User: My target is a Phage-Barnase-EndoU-ColicinE5/D-RelE like nuclease 3 domain-containing protein from Sphingomonadaceae, possibly just one domain of it.

Target sequence: MFGDVPIAAINDALGLELDEGQAVMSTNALKHAQKRHPLDYARCLPHVASVVTNPLYVRDDFKNDGKIELVGRPAALSDFLLVAVEIVLDEDGRYNVTSFYPISENKVAKRRDTGHLRRVSLL

Starting 65-residue minibinder: NEAIRELDAEAERVRIPARERSREIAARIRRDRGDKAAMAEFREAMFEYRPKRERFVRRRRELLQ

Here is the predicted structure of the unmutated complex.
Amino acid sequence: MFGDVPIAAINDALGLELDEGQAVMSTNALKHAQKRHPLDYARCLPHVASVVTNPLYVRDDFKNDGKIELVGRPAALSDFLLVAVEIVLDEDGRYNVTSFYPISENKVAKRRDTGHLRRVSLL
Amino acid sequence: NEAIRELDAEAERVRIPARERSREIAARIRRDRGDKAAMAEFREAMFEYRPKRERFVRRRRELLQ
């Protein structure tokens, strides 16, 4: 359990009407993330909760995955942290994190400049 | 401010059906995660609603100026 996703702010940033919910990640998804990004898994996992509850940026790309991407800059990391979250609530009414990994400053800037990464304003 | 209240009421009349439609499609997706037609329909519902929502946000901002 990572905490409450700031859905109102995400709706404002993306122009959507998503339901409120908390972010979780299943044991199987954690094992998959560890296998895909083993060097970064231990380093990034402690910061996932802060990104999903207080993202700086968000992106939607419904054409590809049915997910949103939350991006933050945890102080303990030198890079940004990207957390991918399924957009459709599960049976328990929660948002499922499918992956997380560091993302470079240059890649964040490029996505921001092309309008694919939008600023989240927390109230 | 009556103009703000009227705009918010109009926005709500658009928002509620859009949200209900999204929830119905989401329920179909939860029953079958491989239902690509339902995922496409969910995406289309979002794309249809987004410009309407953005227009209401813009109109509200203009009234507060």

What is the site like?

Reply: It consists mostly of loops. The target offers acidic side chains (Asp12, Glu17, Asp19, Asp60, Glu86), hydrophobic ones (Phe62, Ile87, Val88) and accessible backbone around Gly15. The binder meets them with two arginine-rich helices and the connecting loop. All structures and binding effects here come from computation rather than measurement.

User: Is the Ile29Val/Arg43Ile candidate a stronger binder than the start?

Reply: Yes, it is predicted to be stronger, and becomes the working design. In the binder's first helix, Val29 keeps isoleucine's contact with target Val88. In the second, Ile43 still lies against target Phe62, giving up arginine's hydrogen bond to its backbone. A compact hydrophobic side chain may suit that ring, though either mutation could be responsible.

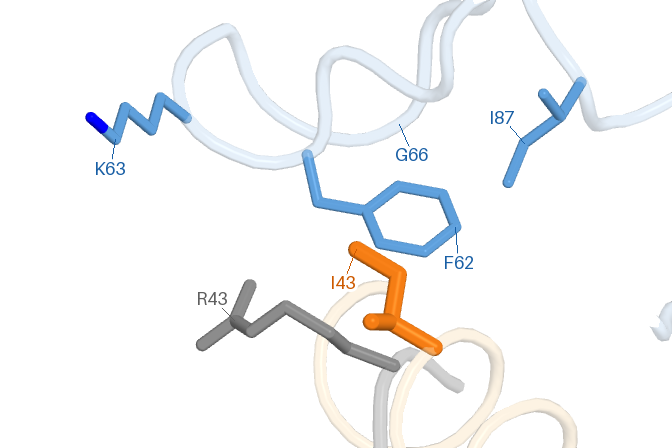
Arg43Ile beside target Phe62 and Gly66, with the old side chain gray, the new one orange and target residues blue. Here and below, any dashes link polar atoms that lie close in one sampled model; the text goes by what most predictions agree on, which may be fewer bonds.

User: Should I expect Val29Asn/Phe42Leu to leave binding intact, or change it?

Reply: Expect a change for the worse. Binder Val29 rests on target Val88, and binder Phe42 covers target Leu18, Ile87 and Val88. Polar asparagine and the smaller leucine only graze this patch, so reduced hydrophobic packing is a likely cause. As with any weaker candidate, neither mutation is kept.

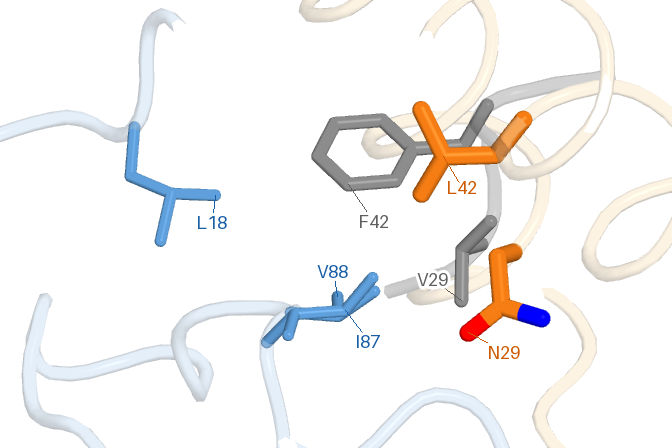
Val29Asn/Phe42Leu near target Leu18, Ile87 and Val88.

User: Does Met46Thr/Arg53His show enhanced affinity over the working design?

Reply: No, predicted affinity is diminished. In the working design, Met46 contacts target Leu16 and Glu17, while Arg53 forms a salt bridge with target Asp12. The candidate cannot be placed reliably on the target, so its contacts are unknown. Shorter side chains and the lost charge may both matter.

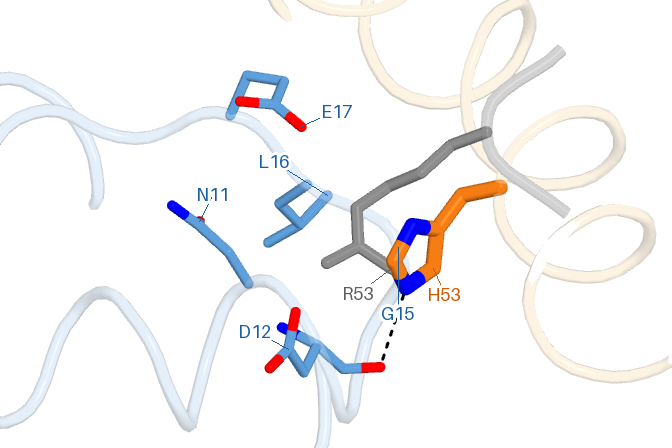
Arg53His with target Asn11, Asp12 and Gly15.

User: Is Arg23Glu/Arg53His a stronger binder than the working design?

Reply: No, it is modelled as weaker. Binder position 23, in the first helix, trades a salt bridge with target Asp19 for a negative charge beside it. Binder His53 loses the pairing with target Asp12 and only brushes Gly15 and Glu17. Both mutations appear to worsen the charge match.

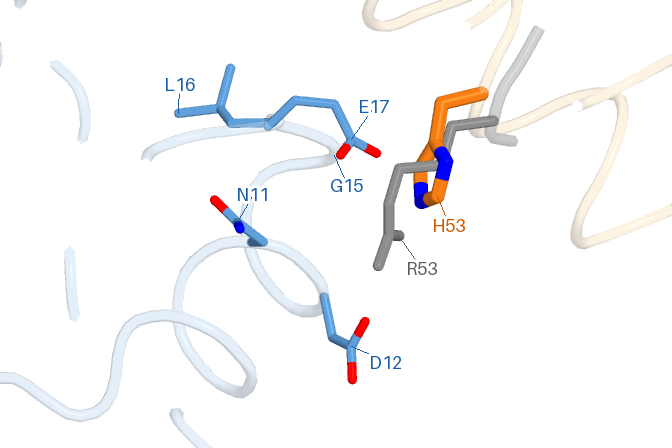
Arg53His beside target Asp12, Gly15 and Glu17.

User: Would Met46Arg/Phe47Leu leave binding intact, or change it?

Reply: The prediction is a change for the worse. Binder Arg46 keeps methionine's contact with target Leu16, reaches Ile87 and gains a salt bridge with Asp60. Binder Leu47, however, loses phenylalanine's packing against target Phe62. Placing a charge among hydrophobic residues may cost more than the bridge returns.

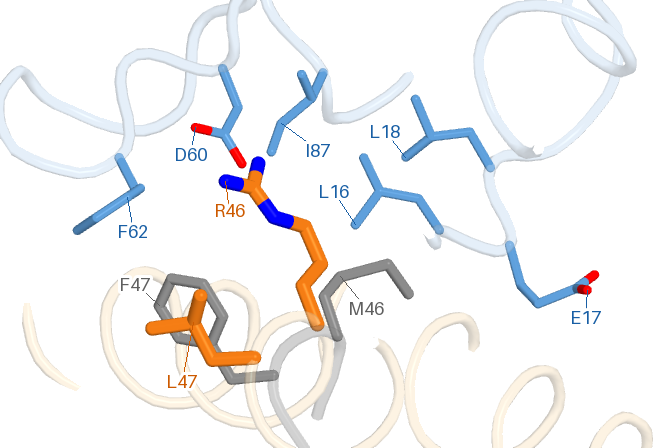
Met46Arg/Phe47Leu among target Leu16, Asp60, Phe62 and Ile87.

User: Does Met39Trp/Phe47Val enhance affinity?

Reply: Yes, computed affinity is enhanced, making this the working design. Early in the binder's second helix, Met39 touches target Val88, whereas Trp39 spans Gly66, Glu86 and Val88. Binder Val47 retains little of phenylalanine's contact with target Phe62. The broad indole ring plausibly supplies the gain, although it is not tested alone.

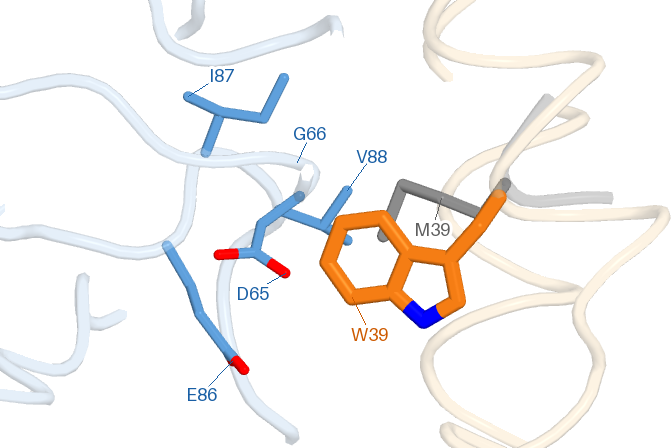
Met39Trp beside target Gly66, Glu86 and Val88.

User: Is Val29Glu/Arg30Tyr a stronger binder than that?

Reply: No, it is predicted to be much weaker. The working design sets Val29 against target Val88 and Arg30 along target Leu89, Asp90 and Glu91. No dependable arrangement emerges for the candidate, but adding an acid and removing a positive charge probably suits this acidic loop poorly.

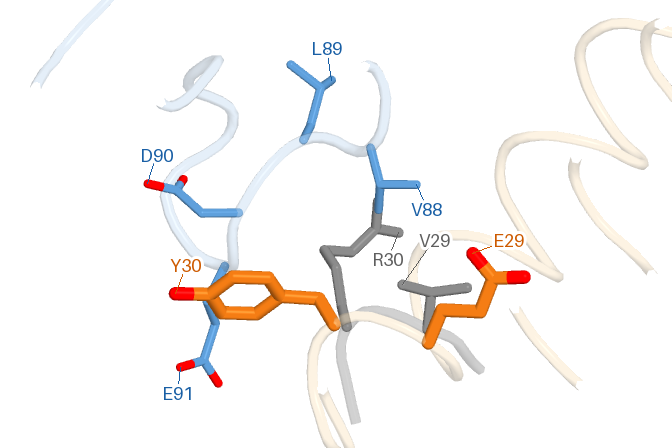
Val29Glu/Arg30Tyr with target Val88, Leu89, Asp90 and Glu91.

User: Should I expect Asn1Ser/Phe42Leu/Glu54Tyr to change binding?

Reply: Expect a change for the better, and all three mutations enter the working design. Binder Glu54 hardly reaches target Leu14 and Arg118, but Tyr54 lies against Leu14 and Gly15 and hydrogen-bonds to the backbone of target Ala13 and Leu14. Binder position 1 has no stable contact either way.

Binder Leu42 again gives up most of phenylalanine's packing, while binder Met46 now meets target Phe62 and Ile87. Tyrosine, combining a flat ring with a hydroxyl, seems the likeliest contributor. Leucine is at least tolerable here, which casts suspicion on asparagine in the earlier Val29Asn/Phe42Leu candidate.

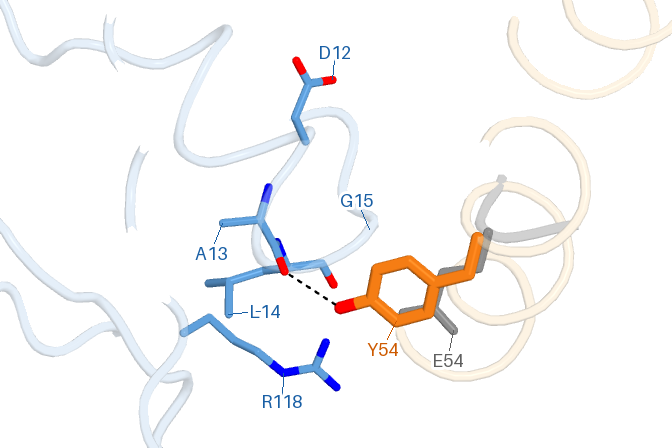
Glu54Tyr beside target Ala13, Leu14, Gly15 and Arg118.

User: Does Glu44Arg/Met46Ile/Tyr54Glu show enhanced affinity?

Reply: No, modelled affinity falls. Returning binder position 54 to glutamate removes tyrosine's packing and backbone hydrogen bonds. Binder Ile46 keeps target Phe62 but loses Ile87, and binder position 44 makes no lasting contact before or after. This fits a useful role for tyrosine without isolating it.

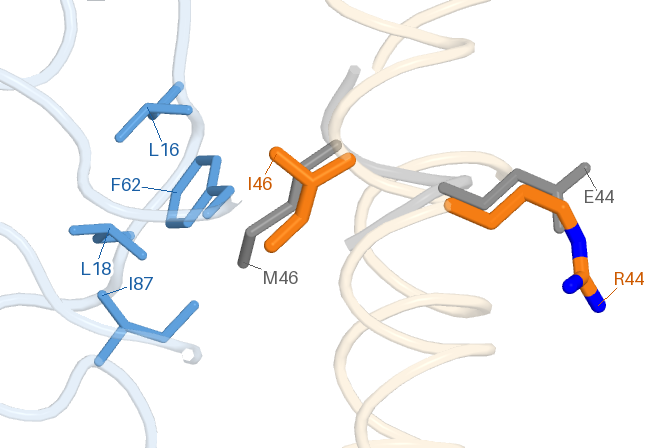
Glu44Arg/Met46Ile with target Phe62 and Ile87.

User: Is Met46Leu/Arg50Gln a stronger binder than the working design?

Reply: No, it is predicted to be weaker. In the binder's second helix, Gln50 preserves arginine's hydrogen bond to the target's Leu14 backbone, but replaces the Asp60 salt bridge with a hydrogen bond. Binder Leu46 stays on target Phe62 and exchanges Ile87 for Leu16. A neutral amide may be a poorer partner for the aspartate.

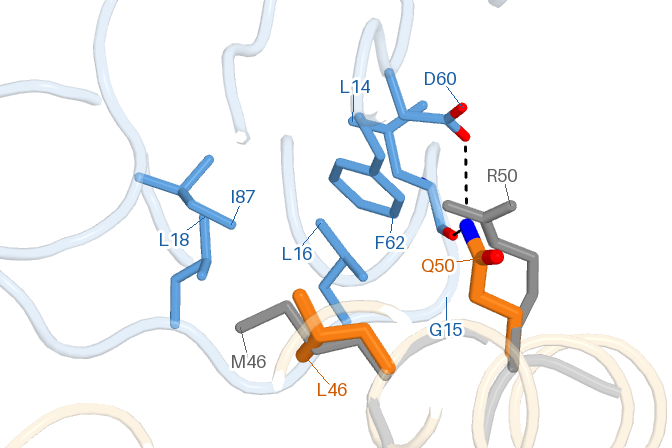
Met46Leu/Arg50Gln near target Leu14, Leu16, Asp60 and Phe62.

User: Would Met46Glu/Arg50Glu preserve binding, or alter it?

Reply: It alters predicted binding greatly, for the worse. Acids replace the methionine against target Phe62 and Ile87 and the arginine paired with target Asp60. The candidate's placement is too uncertain to describe, though charge repulsion and lost hydrophobic packing are reasonable suspects.

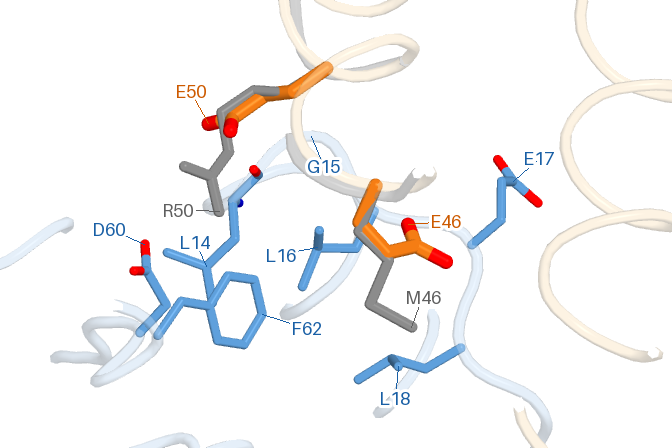
Met46Glu/Arg50Glu laid onto the working design's pose, near target Leu16, Asp60 and Phe62.

User: Does Ile43Arg/Arg50Gln improve affinity?

Reply: No, computed affinity is lower. Binder Arg43 contacts target Phe62, as isoleucine does, while binder Gln50 again reduces the salt bridge with target Asp60 to a hydrogen bond. In both glutamine candidates, binder Tyr54 also loses its bond to target Ala13. That points toward Arg50Gln, but reversing the earlier mutation at 43 could contribute.

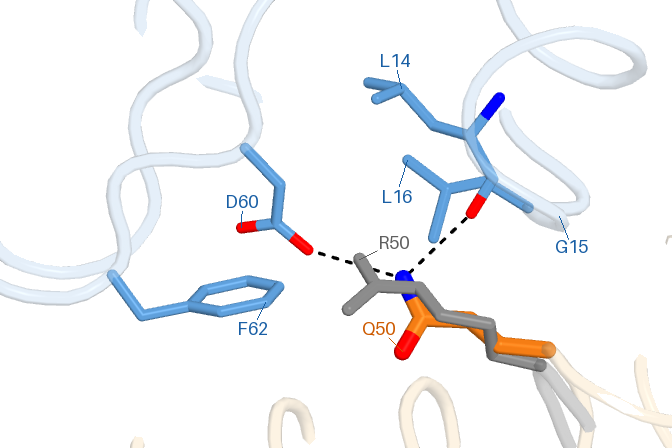
Arg50Gln beside target Leu14, Gly15 and Asp60.

User: Is Arg23His/Arg50Gly a stronger binder?

Reply: No, it is modelled as far weaker. Binder His23 hydrogen-bonds to target Asp19 in place of a salt bridge. Binder Gly50 loses the links to target Asp60 and the Leu14 backbone, scarcely touching Gly15. Glycine also tends to destabilize helices, which may help explain the larger drop than in the glutamine candidates.

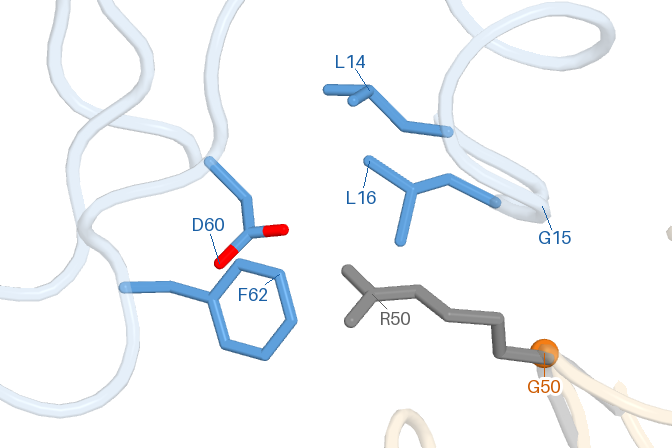
Arg50Gly with target Leu14, Gly15 and Asp60.

User: Should I expect Trp39His/Arg53Lys to leave binding intact?

Reply: No, expect it to worsen. Binder His39 only skims target Asp65 and Gly66, losing tryptophan's packing against Glu86 and Val88. Binder Lys53 retains the salt bridges that arginine now makes with target Asp12 and Glu17, but loses its packing and backbone hydrogen bond at Asn11. With those bridges preserved, side-chain size and shape seem to matter too.

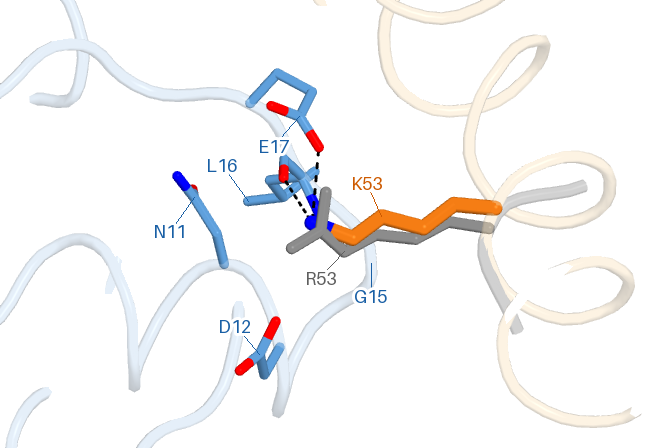
Arg53Lys near target Asn11, Asp12 and Glu17.

User: Does Arg33Pro/Arg53Ala show enhanced affinity?

Reply: No, predicted affinity is sharply diminished. In the binder's loop, Arg33 pairs with target Glu86 and hydrogen-bonds to the backbone of Val88 and Leu89, none of which proline does. Binder Ala53 keeps only the contact with target Gly15. Losing salt bridges and backbone bonds in separate parts of the site probably explains the large effect.

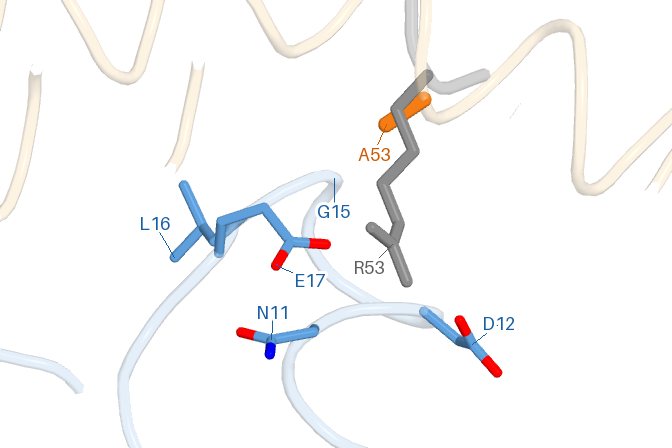
Arg53Ala beside target Asp12, Gly15 and Glu17.

User: Is Arg30Phe/Arg53Ser a stronger binder than the working design?

Reply: No, it is computed to be much weaker. Binder Arg30 lies against target Val88 and Leu89, and binder Arg53 engages target Asp12, Glu17 and nearby backbone. The candidate has no trustworthy bound structure. Serine is presumably too short to replace that network, but phenylalanine's share is unknown.

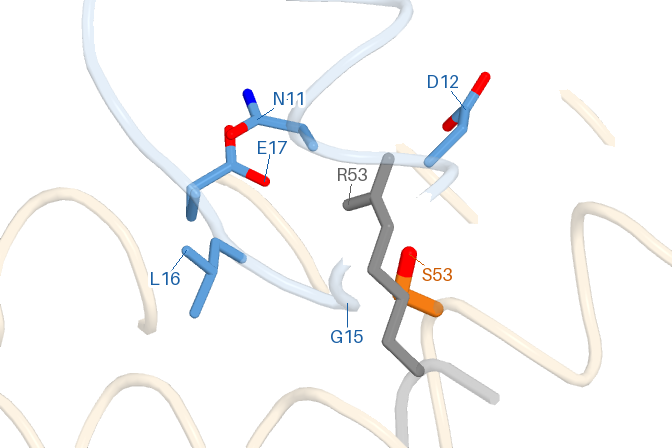
Arg53Ser with target Asn11, Asp12, Leu16 and Glu17.

User: Would Arg15Asn/Ile43Leu leave binding intact, or change it?

Reply: The predicted change is for the worse. In the binder's first helix, Asn15 turns a salt bridge with target Glu17 into a hydrogen bond. Binder Leu43 keeps target Phe62 and adds Asp65 and Gly66, while binder Arg19 picks up a bridge to target Glu17. With gains alongside losses, the contacts do not clearly explain the result.

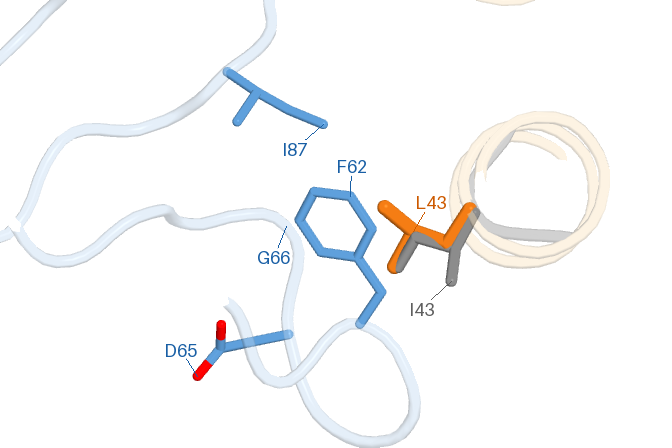
Ile43Leu near target Phe62, Asp65 and Gly66.

User: Which design comes out best overall?

Reply: The one carrying Asn1Ser/Ile29Val/Met39Trp/Phe42Leu/Arg43Ile/Phe47Val/Glu54Tyr. It is predicted to bind far better than the start, with a confidently modelled interface.

Its sequence: SEAIRELDAEAERVRIPARERSREIAARVRRDRGDKAAWAELIEAMVEYRPKRYRFVRRRRELLQ

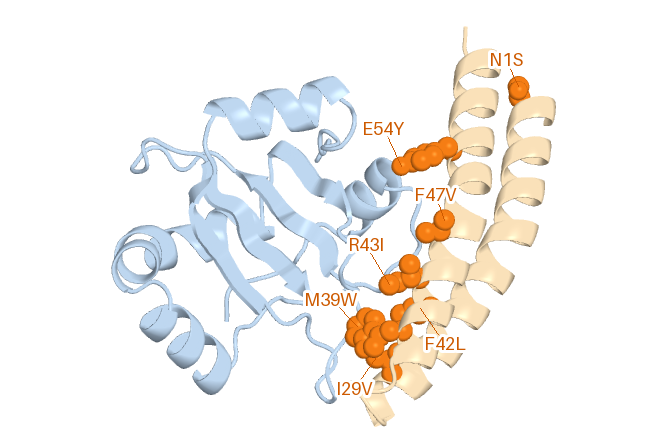
The final complex, with the target pale blue, the binder pale orange and side chains that differ from the start as orange spheres.

User: What does this target want from a binder?

Reply: The predictions favor arginines that reach both target acids and backbone: binder Arg50 at target Asp60, Arg53 at target Asp12 and Glu17, and Arg33 at target Glu86. Binder Arg15 and Arg23 add salt bridges to target Glu17 and Asp19.

They also favor hydrophobic coverage of target Phe62, Ile87 and Val88, supplied by the binder's compact Val29 and Ile43, flexible Met46 and broad Trp39. At binder position 54, they favor tyrosine against the backbone around target Leu14. Smaller hydrophobic residues appear tolerable at binder positions 42 and 47.

Because the mutations come in groups, these individual preferences are inferences. The predictions argue against acids at binder positions 23, 29 and 50, either charge at 46, a smaller ring at 39, and shortening or neutralizing Arg50 or Arg53.